Designing an antibody Fv against RNA polymerase subunit omega

This site on the omega subunit of DNA-directed RNA polymerase, from a PVC group bacterium, posed a problem of mixed chemistry. Acidic and basic side chains lay among hydrophobic ones across helices and loops, so a binder had to cover nonpolar surface while finding partners for charges and exposed backbone. All structures and binding effects here were computed rather than measured, and may be mistaken.

Target sequence: MIEALKSDEIVQKVGGRFRLTALIQKRLGEIIDGARPLVERNGMSDLEIVIEEIMQDKITINDGTGGDA

Starting Fv: VH: EVQLVESGGGLVQPGGSLRLSCAASGFTLSSYLMNWVRQAPGKGLEWVGEIQTESSSQTTHYAESVKGRFTISRDDSKNSLYLQMNSLKTEDTAVYYCARYRVILSGETPSAYYLDPWGQGTTVTVSS VL: DIVMTQTPLSLSVTPGQPASISCKSSQSLTASNGTTFLNWVLQKPGQSPQRLIYEASKRASGVPDRFSGSGSGTDFTLKISRVEAEDVGVYYCMQLKGFPTFGQGTKLEIK

Backbone model:
Amino acid sequence: MIEALKSDEIVQKVGGRFRLTALIQKRLGEIIDGARPLVERNGMSDLEIVIEEIMQDKITINDGTGGDA
Amino acid sequence: EVQLVESGGGLVQPGGSLRLSCAASGFTLSSYLMNWVRQAPGKGLEWVGEIQTESSSQTTHYAESVKGRFTISRDDSKNSLYLQMNSLKTEDTAVYYCARYRVILSGETPSAYYLDPWGQGTTVTVSS
Amino acid sequence: DIVMTQTPLSLSVTPGQPASISCKSSQSLTASNGTTFLNWVLQKPGQSPQRLIYEASKRASGVPDRFSGSGSGTDFTLKISRVEAEDVGVYYCMQLKGFPTFGQGTKLEIK
């Protein structure tokens, strides 16, 4: 179990558990399809990379505001 | 508003050194991965390198053409990005831009990846 | 490195006429979730690059709707439906799937 998933911090950062799951799945798919990680791999799995990207604020969360994302 | 301003360009001889600065205003630099991009006279855009945030230990990556000679750093307390250029060559002659990297995720739309803003550029001329 | 190839490298257009610029990448820029890592930037004479199109087809704020982007996978197109004098400059495609790389640029001129 990835340690960050056990804490409320990541859930609060993204605004909910269902939102977190959706964001993880989206970014994980991009990494699997060959997009470069925005953090160092350091032996981490693709899932661990995505969690770390969210925890390090590499990704801005769009709350449904449209326009120039 | 949101703006990046480069400075520190000038004329330098081959083998010399120069330090460029990029000052951010209208946003908090510490939250963003930052890039340097250059453009030689009459040529296209070439990525130089990136620096990650403090939470990533400010890890850097460089284009092969500058690796070992250029060093990117940041001072988030001054909202500024730096490019230290050593062992300069005539082919390093270019306008140097800094640019902010954006990644925006949404649960309902595709992710957005782009560079914005770009700075105004500062000119480096390496000539004997 | 992902190689980006633009055609044409130069384009001379009568005002009011359309223009079309092609960009091809050496590998797919479209992820299975639909995300496309392709951008267009414009560099007007004497200015720095500015964001024009992101996500292959989304216009940046302030970009007129005469600009449109399309494509997926490895093949992308930027179209200007009616070229105006302020559209002169060099257009670059850029990818952010890997470390950033750019096309060679397409210089747009008015004749």
């Amino acid at each position: 179990m990835i340690e960050a998933l056990k804490s409320d911090e990541i859930v609060q950062k993204v605004g909910g558990r269902f939102r977190l799951t959706a964001l993880i799945q989206k970014r994980l798919g991009e990494i699997i399809d060959g997009a470069r990680p925005l953090v160092e791999r350091n032996g981490m799995s693709d899932l661990e990379i995505v969690i770390e990207e969210i925890m390090q604020d590499k990704i801005t969360i769009n709350d449904g505001t449209g326009g120039d994302a | 508003e949101v703006q990046l301003v480069e400075s520190g360009g000038g004329l330098v001889q081959p083998g010399g050194s120069l330090r460029l600065s990029c000052a951010a205003s209208g946003f908090t630099l510490s939250s963003y991965l930052m890039n340097w991009v250059r453009q030689a006279p009459g040529k296209g855009l070439e990525w130089v390198g990136e620096i990650q945030t403090e939470s990533s230990s400010q890890t850097t990556h460089y284009a092969e053409s500058v690796k070992g000679r250029f060093t990117i750093s940041r001072d988030d307390s001054k909202n500024s990005l730096y490019l230290q250029m050593n062992s300069l060559k005539t082919e390093d002659t270019a306008v140097y831009y800094c640019a902010r990297y954006r990644v925006i995720l949404s649960g309902e739309t595709p992710s957005a990846y782009y560079l914005d803003p770009w700075g105004q550029g500062t000119t480096v001329t390496v000539s004997s | 490195d992902i190689v980006m190839t633009q055609t044409p490298l130069s384009l001379s257009v009568t005002p009011g006429q359309p223009a079309s610029i092609s960009c091809k990448s050496s590998q797919s820029l479209t992820a299975s979730n639909g995300t496309t890592f392709l951008n267009w930037v414009l560099q007007k004479p004497g200015q720095s690059p500015q964001r024009l199109i992101y996500e292959a087809s989304k216009r940046a704020s302030g970009v007129p709707d005469r600009f449109s982007g399309s494509g997926s996978g490895t093949d992308f197109t930027l179209k200007i439906s009616r070229v105006e004098a302020e559209d002169v400059g060099v257009y670059y495609c850029m990818q952010l799937k890997g470390f950033p790389t750019f096309g060679q640029g397409t210089k747009l001129e008015i004749k």

Antibody residues are marked HC (heavy chain) or LC (light chain), and unmarked residues belong to the target. Numbering is sequential along each chain. Each mutant was compared with its parent, the best design up to that point.

At the start, CDR-H3 paired its backbone with T60 and N62, while CDR-H2 faced Q56 and K58 and formed a salt bridge to R36. The light chain loops covered the stretch from E30 to R36.

The first mutant, HC S56N + HC I104T + HC T109G, left predicted affinity about the same. HC N56 exchanged the serine's hydrogen bonds to Q56 and K58 for contact with V39 and a bond to the E40 backbone, perhaps an even trade. HC T104 still lay against N62, and HC G109 kept the backbone bond to K26. The parent was retained.

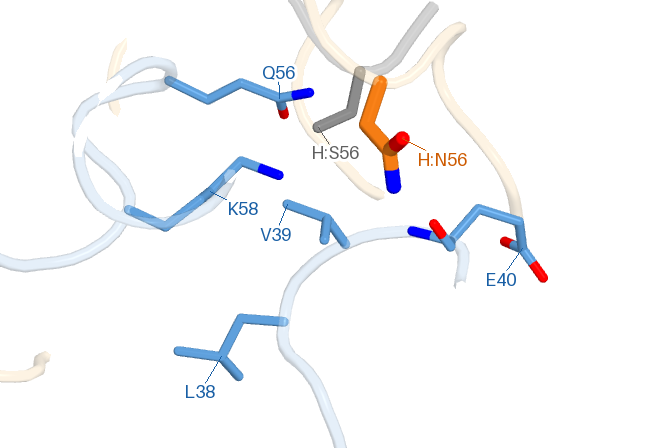
HC S56N near target V39, E40, Q56 and K58, with the old side chain gray, the new one orange and target residues blue. Dashes in these pictures mark polar contacts in a single prediction; the text follows the consensus of the predictions, so the two can differ.

With HC V103T + HC G107A, predicted affinity rose. Threonine, similar in shape to valine, preserved the packing against L38 and I59 and added hydrogen bonds to T60 and the K58 backbone. HC A107 rested on L23, which glycine had only grazed, and HC E108 gained a salt bridge to R19. Either mutation could have been responsible, and both were carried forward.

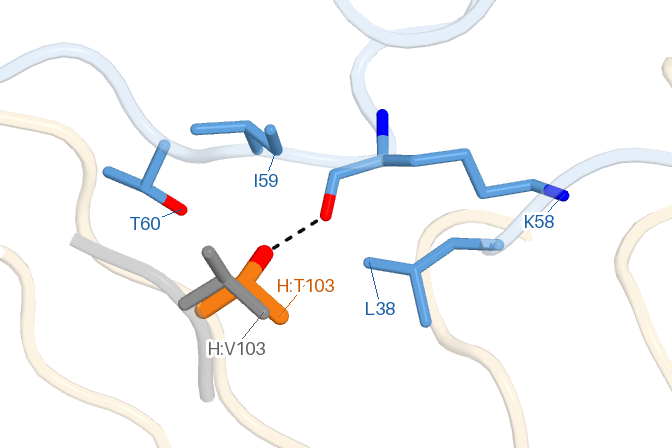
HC V103T beside target L38, K58, I59 and T60.

HC E50Q + LC F37Y was expected to reduce affinity. Neutralizing HC E50 turned its salt bridge with R36 into a hydrogen bond, and LC Y37 kept contact with A35 but lost E30. Weaker charge pairing and poorer ring packing were both plausible costs. Neither mutation was kept.

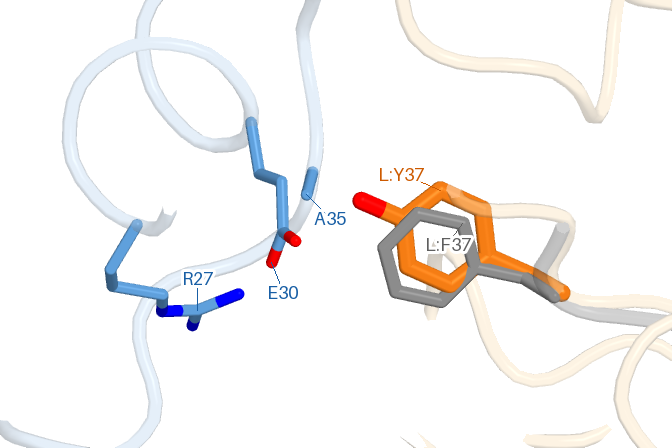
LC F37Y with target R27, E30 and A35.

HC T103V + LC F99W made little difference to predicted affinity. Valine gave up the threonine's extra hydrogen bonds but held its packing and the backbone pairing with T60, hinting that the hydroxyl was dispensable. LC W99 lay against R36 as phenylalanine had. The parent stayed, with HC T103.

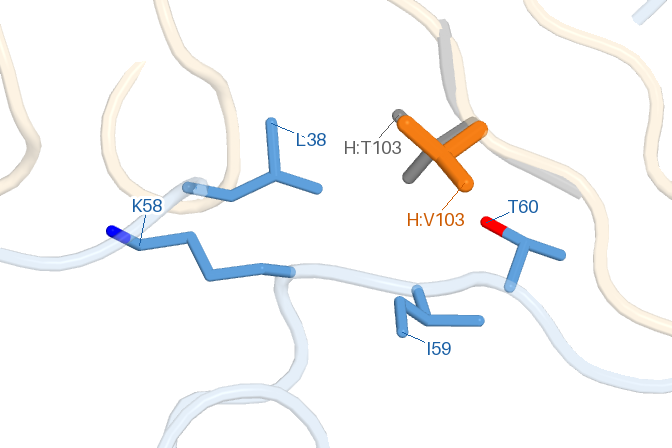
HC T103V beside target L38, K58, I59 and T60.

HC A107V + LC G98L gave a predicted gain. The larger HC V107 reached A22 as well as L23, and its backbone bonded to K26, although the HC E108 salt bridge to R19 disappeared. LC L98 packed against R36 in place of the glycine's backbone hydrogen bond. Covering more nonpolar surface probably helped, and the double mutant became the parent.

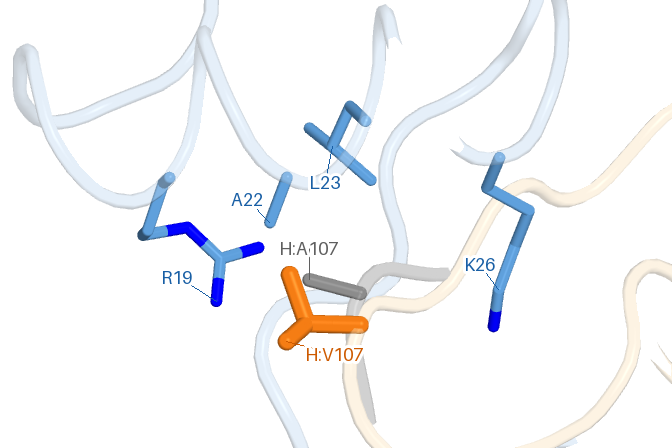
HC A107V with target R19, A22, L23 and K26.

For HC L33I + HC Y101L + HC T103V, predicted affinity increased. HC I33 settled against L38 and K58, where leucine had scarcely reached L38, and HC Q52 gained a hydrogen bond to K58. Meanwhile HC L101 largely withdrew from L38, and HC V103 lost the bond to the K58 backbone. Tighter packing around K58 may have outweighed these losses, but the mutations were not tested separately. All three were carried forward.

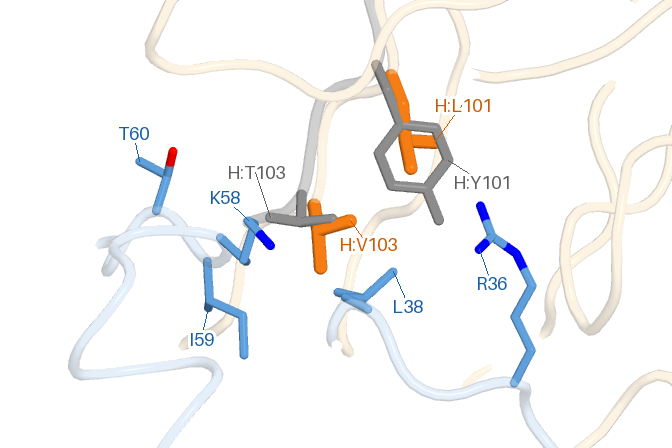
HC T103V and HC Y101L among target R36, L38, K58, I59 and T60.

HC S31F + HC I33R produced a large predicted loss. HC F31, like the serine, hardly reached D57. HC R33 still touched L38 and bonded to the P37 backbone, but it placed a positive charge near R36, and HC Q52 lost its bonds to the L38 backbone and K58. Repulsion and a disturbed CDR-H2 were the likely costs, and the mutant was discarded.

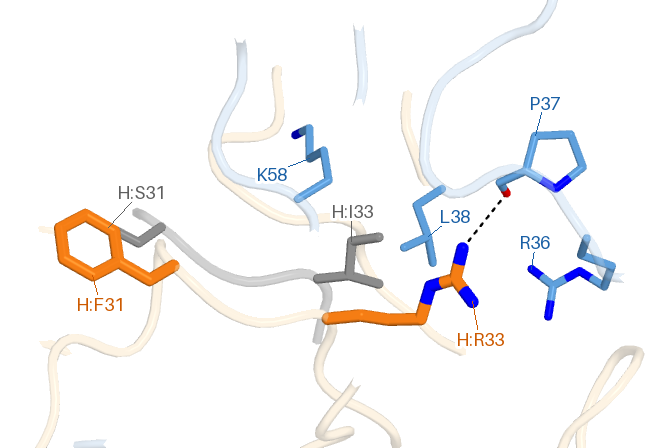
HC I33R and HC S31F with target R36, P37, L38 and K58.

After HC L101F + HC V107I, predicted affinity was essentially unchanged. HC F101 restored aromatic contact with L38. HC I107 covered R19, A22 and L23, as valine already did in this parent, but lacked the backbone bond to K26. The extra bulk brought no evident net benefit, and the parent stood.

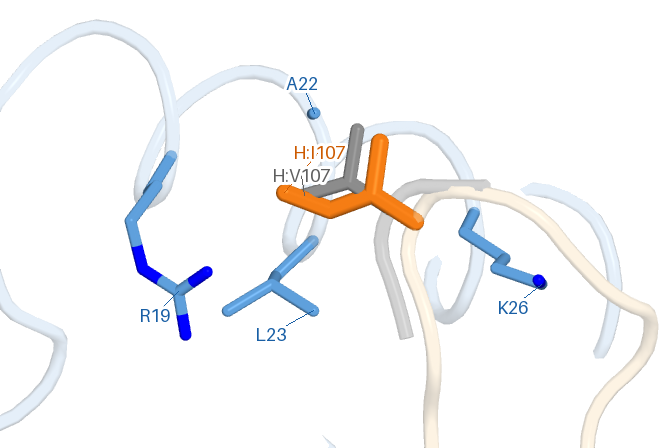
HC V107I against target R19, A22, L23 and K26.

LC A31V + LC S61F also held predicted affinity level. LC V31 lay against E30 and D33 just as alanine had, and LC F61 remained at the fringe of D68. Neither larger side chain found a new partner, and neither was adopted.

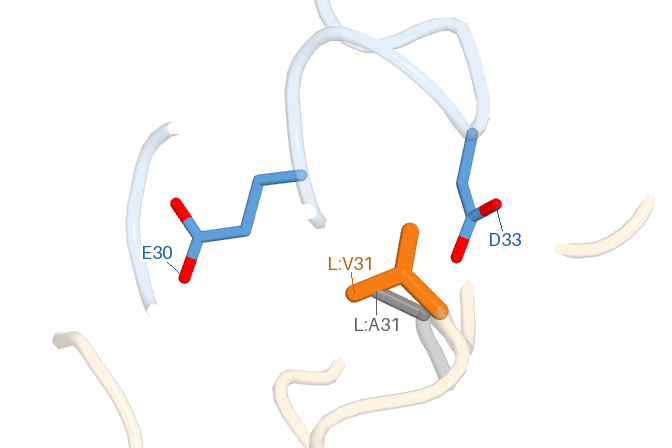
LC A31V next to target E30 and D33.

With HC I33Q + HC V103T, predicted affinity fell. Glutamine lost the isoleucine's packing against L38 and K58, and HC Q52 lost its bond to the L38 backbone. HC T103 regained its bond to the K58 backbone. Since threonine had been tolerated there before, the missing hydrophobic contact seemed the likelier cause. The parent was kept.

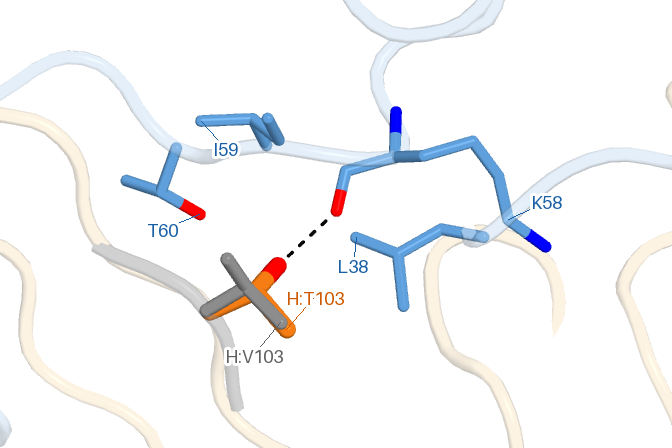
HC V103T with target L38, K58, I59 and T60.

HC Q52M + HC S55G + LC S32R decreased predicted affinity. Methionine touched L38 and V39 but could not replace the glutamine's hydrogen bonds. HC G55 let go of Q56, and neighbouring HC S56 lost its bonds to Q56 and K58. LC R32 formed a salt bridge with D33, apparently too little to repay the polar contacts lost from CDR-H2. The mutant was set aside.

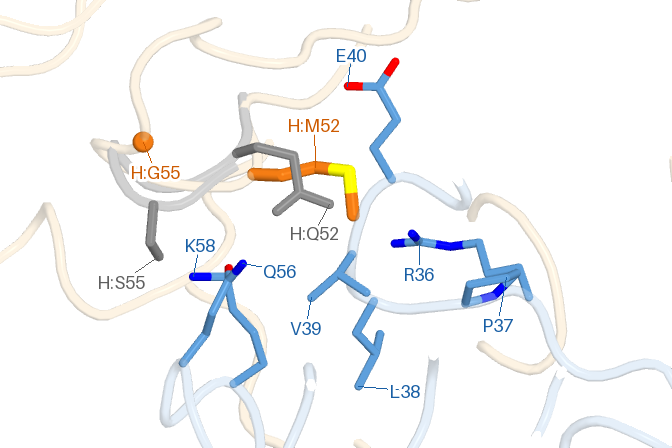
HC Q52M and HC S55G near target L38, V39, Q56 and K58.

HC I33V + HC S56M + LC K97Y was expected to reduce affinity sharply. The complex could not be modelled reliably, so there were no new contacts to interpret. In the parent, which was retained, HC I33 and HC S56 both engaged K58, while LC K97 lay along G34 and A35 and bonded to the backbone of D33 and R36. Any of the mutations might have been at fault.

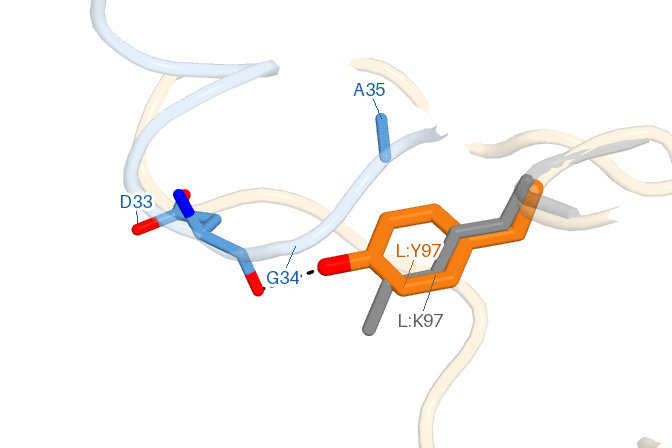
LC K97Y with target D33, G34 and A35.

For HC S56G + HC E108D + HC Y113R, predicted affinity fell steeply. HC Y113 had hydrogen-bonded to both R27 and E30, as a neutral hydroxyl can. Arginine lost those bonds and brought a like charge close to R27. HC G56 gave up the bonds to Q56 and K58, while HC D108 stayed peripheral. Two separate polar patches were thus disrupted, and the parent remained.

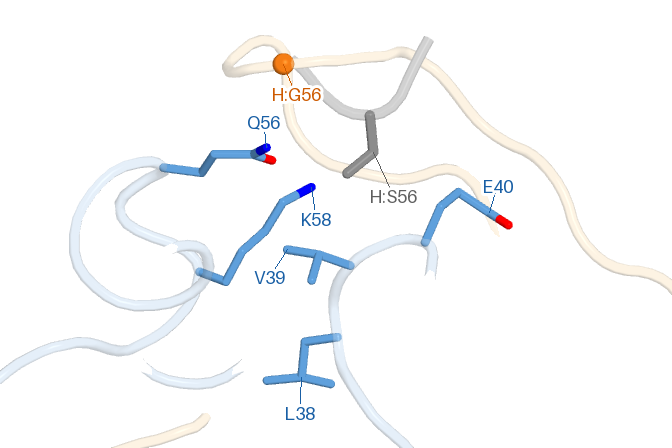
HC S56G near target L38, V39, E40, Q56 and K58.

HC S111G + LC L98G brought no clear predicted gain or loss. HC G111 gave up a hydrogen bond to E30, perhaps tolerable because that carboxylate had other partners. LC L98 only brushed G34 and R36 in this parent, so trimming it removed little. The parent was unchanged.

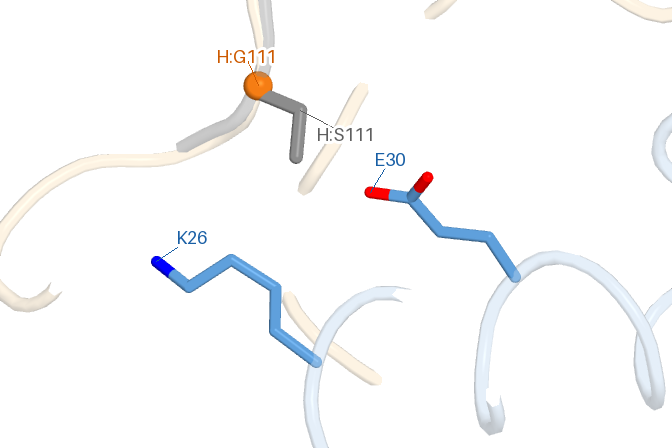
HC S111G beside target K26 and E30.

With HC Y113H + LC N33V + LC F99P, predicted affinity decreased greatly. The shorter histidine scarcely reached R27 and E30. LC V33 touched K26 and G29 but lacked the amide that had bonded to E30 and the K26 backbone, and LC P99 lost the ring's contact with R36. Each mutation removed a plausible support, and none was kept.

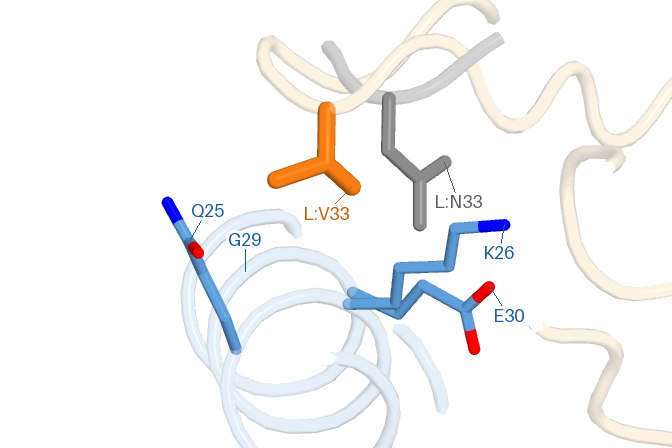
LC N33V among target Q25, K26, G29 and E30.

HC T53N + LC L98P led to a large predicted loss. The direct contacts did not explain it, since HC N53 still bonded to and lay against K58, and LC P98 remained marginal. Nearby, however, HC I33 lost K58, and HC S55 and HC S56 lost bonds to Q56. CDR-H2 may have shifted, or proline may have strained CDR-L3. The parent was retained.

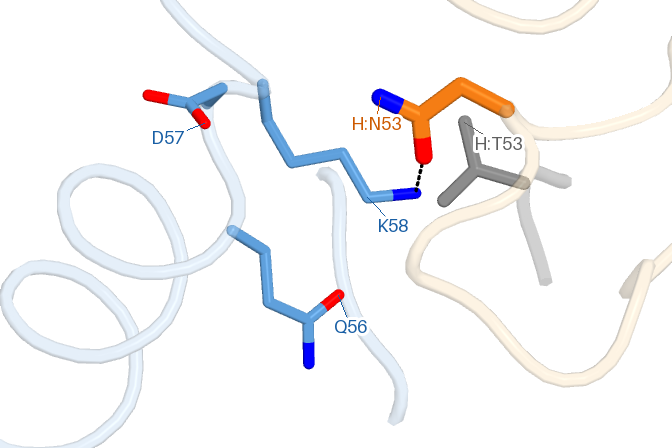
HC T53N with target Q56, D57 and K58.

HC T53V + LC L98G was expected to reduce affinity greatly. Valine kept the packing against K58 but had no hydroxyl to bond with it. HC I33 and HC S56 also lost K58, and HC S55 lost its backbone bond to Q56. LC G98 regained a backbone bond to R36 and had been tolerated earlier, so suspicion fell on HC T53V. This mutant was not adopted.

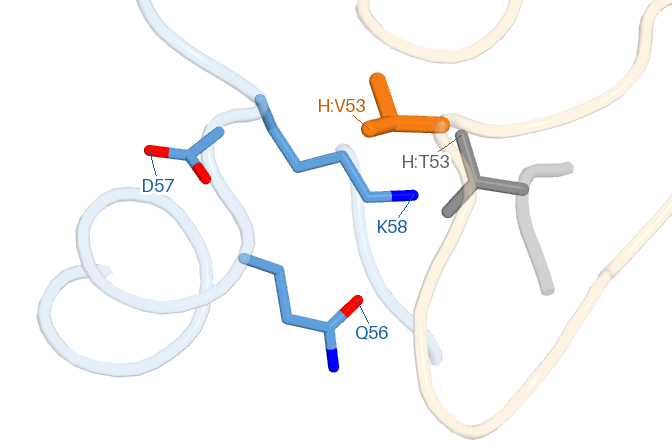
HC T53V with target Q56, D57 and K58.

The best design overall carried HC L33I + HC Y101L + HC G107V + LC G98L, with HC V103 back at its starting identity. Its predicted affinity was far above that of the starting Fv, and its interface was modelled with confidence.

Final Fv: VH: EVQLVESGGGLVQPGGSLRLSCAASGFTLSSYIMNWVRQAPGKGLEWVGEIQTESSSQTTHYAESVKGRFTISRDDSKNSLYLQMNSLKTEDTAVYYCARLRVILSVETPSAYYLDPWGQGTTVTVSS VL: DIVMTQTPLSLSVTPGQPASISCKSSQSLTASNGTTFLNWVLQKPGQSPQRLIYEASKRASGVPDRFSGSGSGTDFTLKISRVEAEDVGVYYCMQLKLFPTFGQGTKLEIK

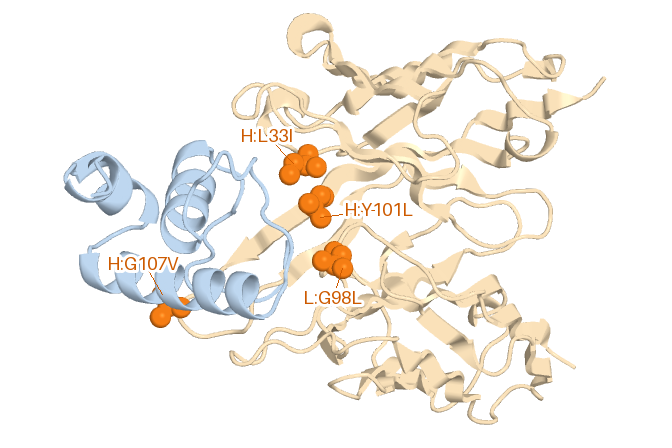
The final complex, with the target pale blue, the binder pale orange and side chains that differ from the start as orange spheres.

Because every mutant combined mutations, the preferences of single positions remained inferences. The predictions favored branched hydrophobic side chains at two places: isoleucine at HC 33, against L38 and K58, and valine or isoleucine at HC 107, against R19, A22 and L23. HC 103 and HC L105 supplied backbone pairing with T60 and N62, and HC 103 accepted valine or threonine. HC 101 tolerated leucine or phenylalanine, and LC 98 leucine or glycine.

Around that packing, the predictions favored keeping the polar contacts intact. That meant glutamine at HC 52 and small hydroxyl residues at HC 53, HC 55 and HC 56 for the patch around Q56 and K58. It meant an acid at HC 50 and an aromatic ring at LC 99 for R36, with LC K97 along the adjoining backbone, and HC Y113, LC N33 and LC F37 around E30. They disfavored placing positive charge beside R27 or R36, putting proline at LC 98 or LC 99, and replacing the hydrogen-bonding side chains of CDR-H2 with glycine or nonpolar ones.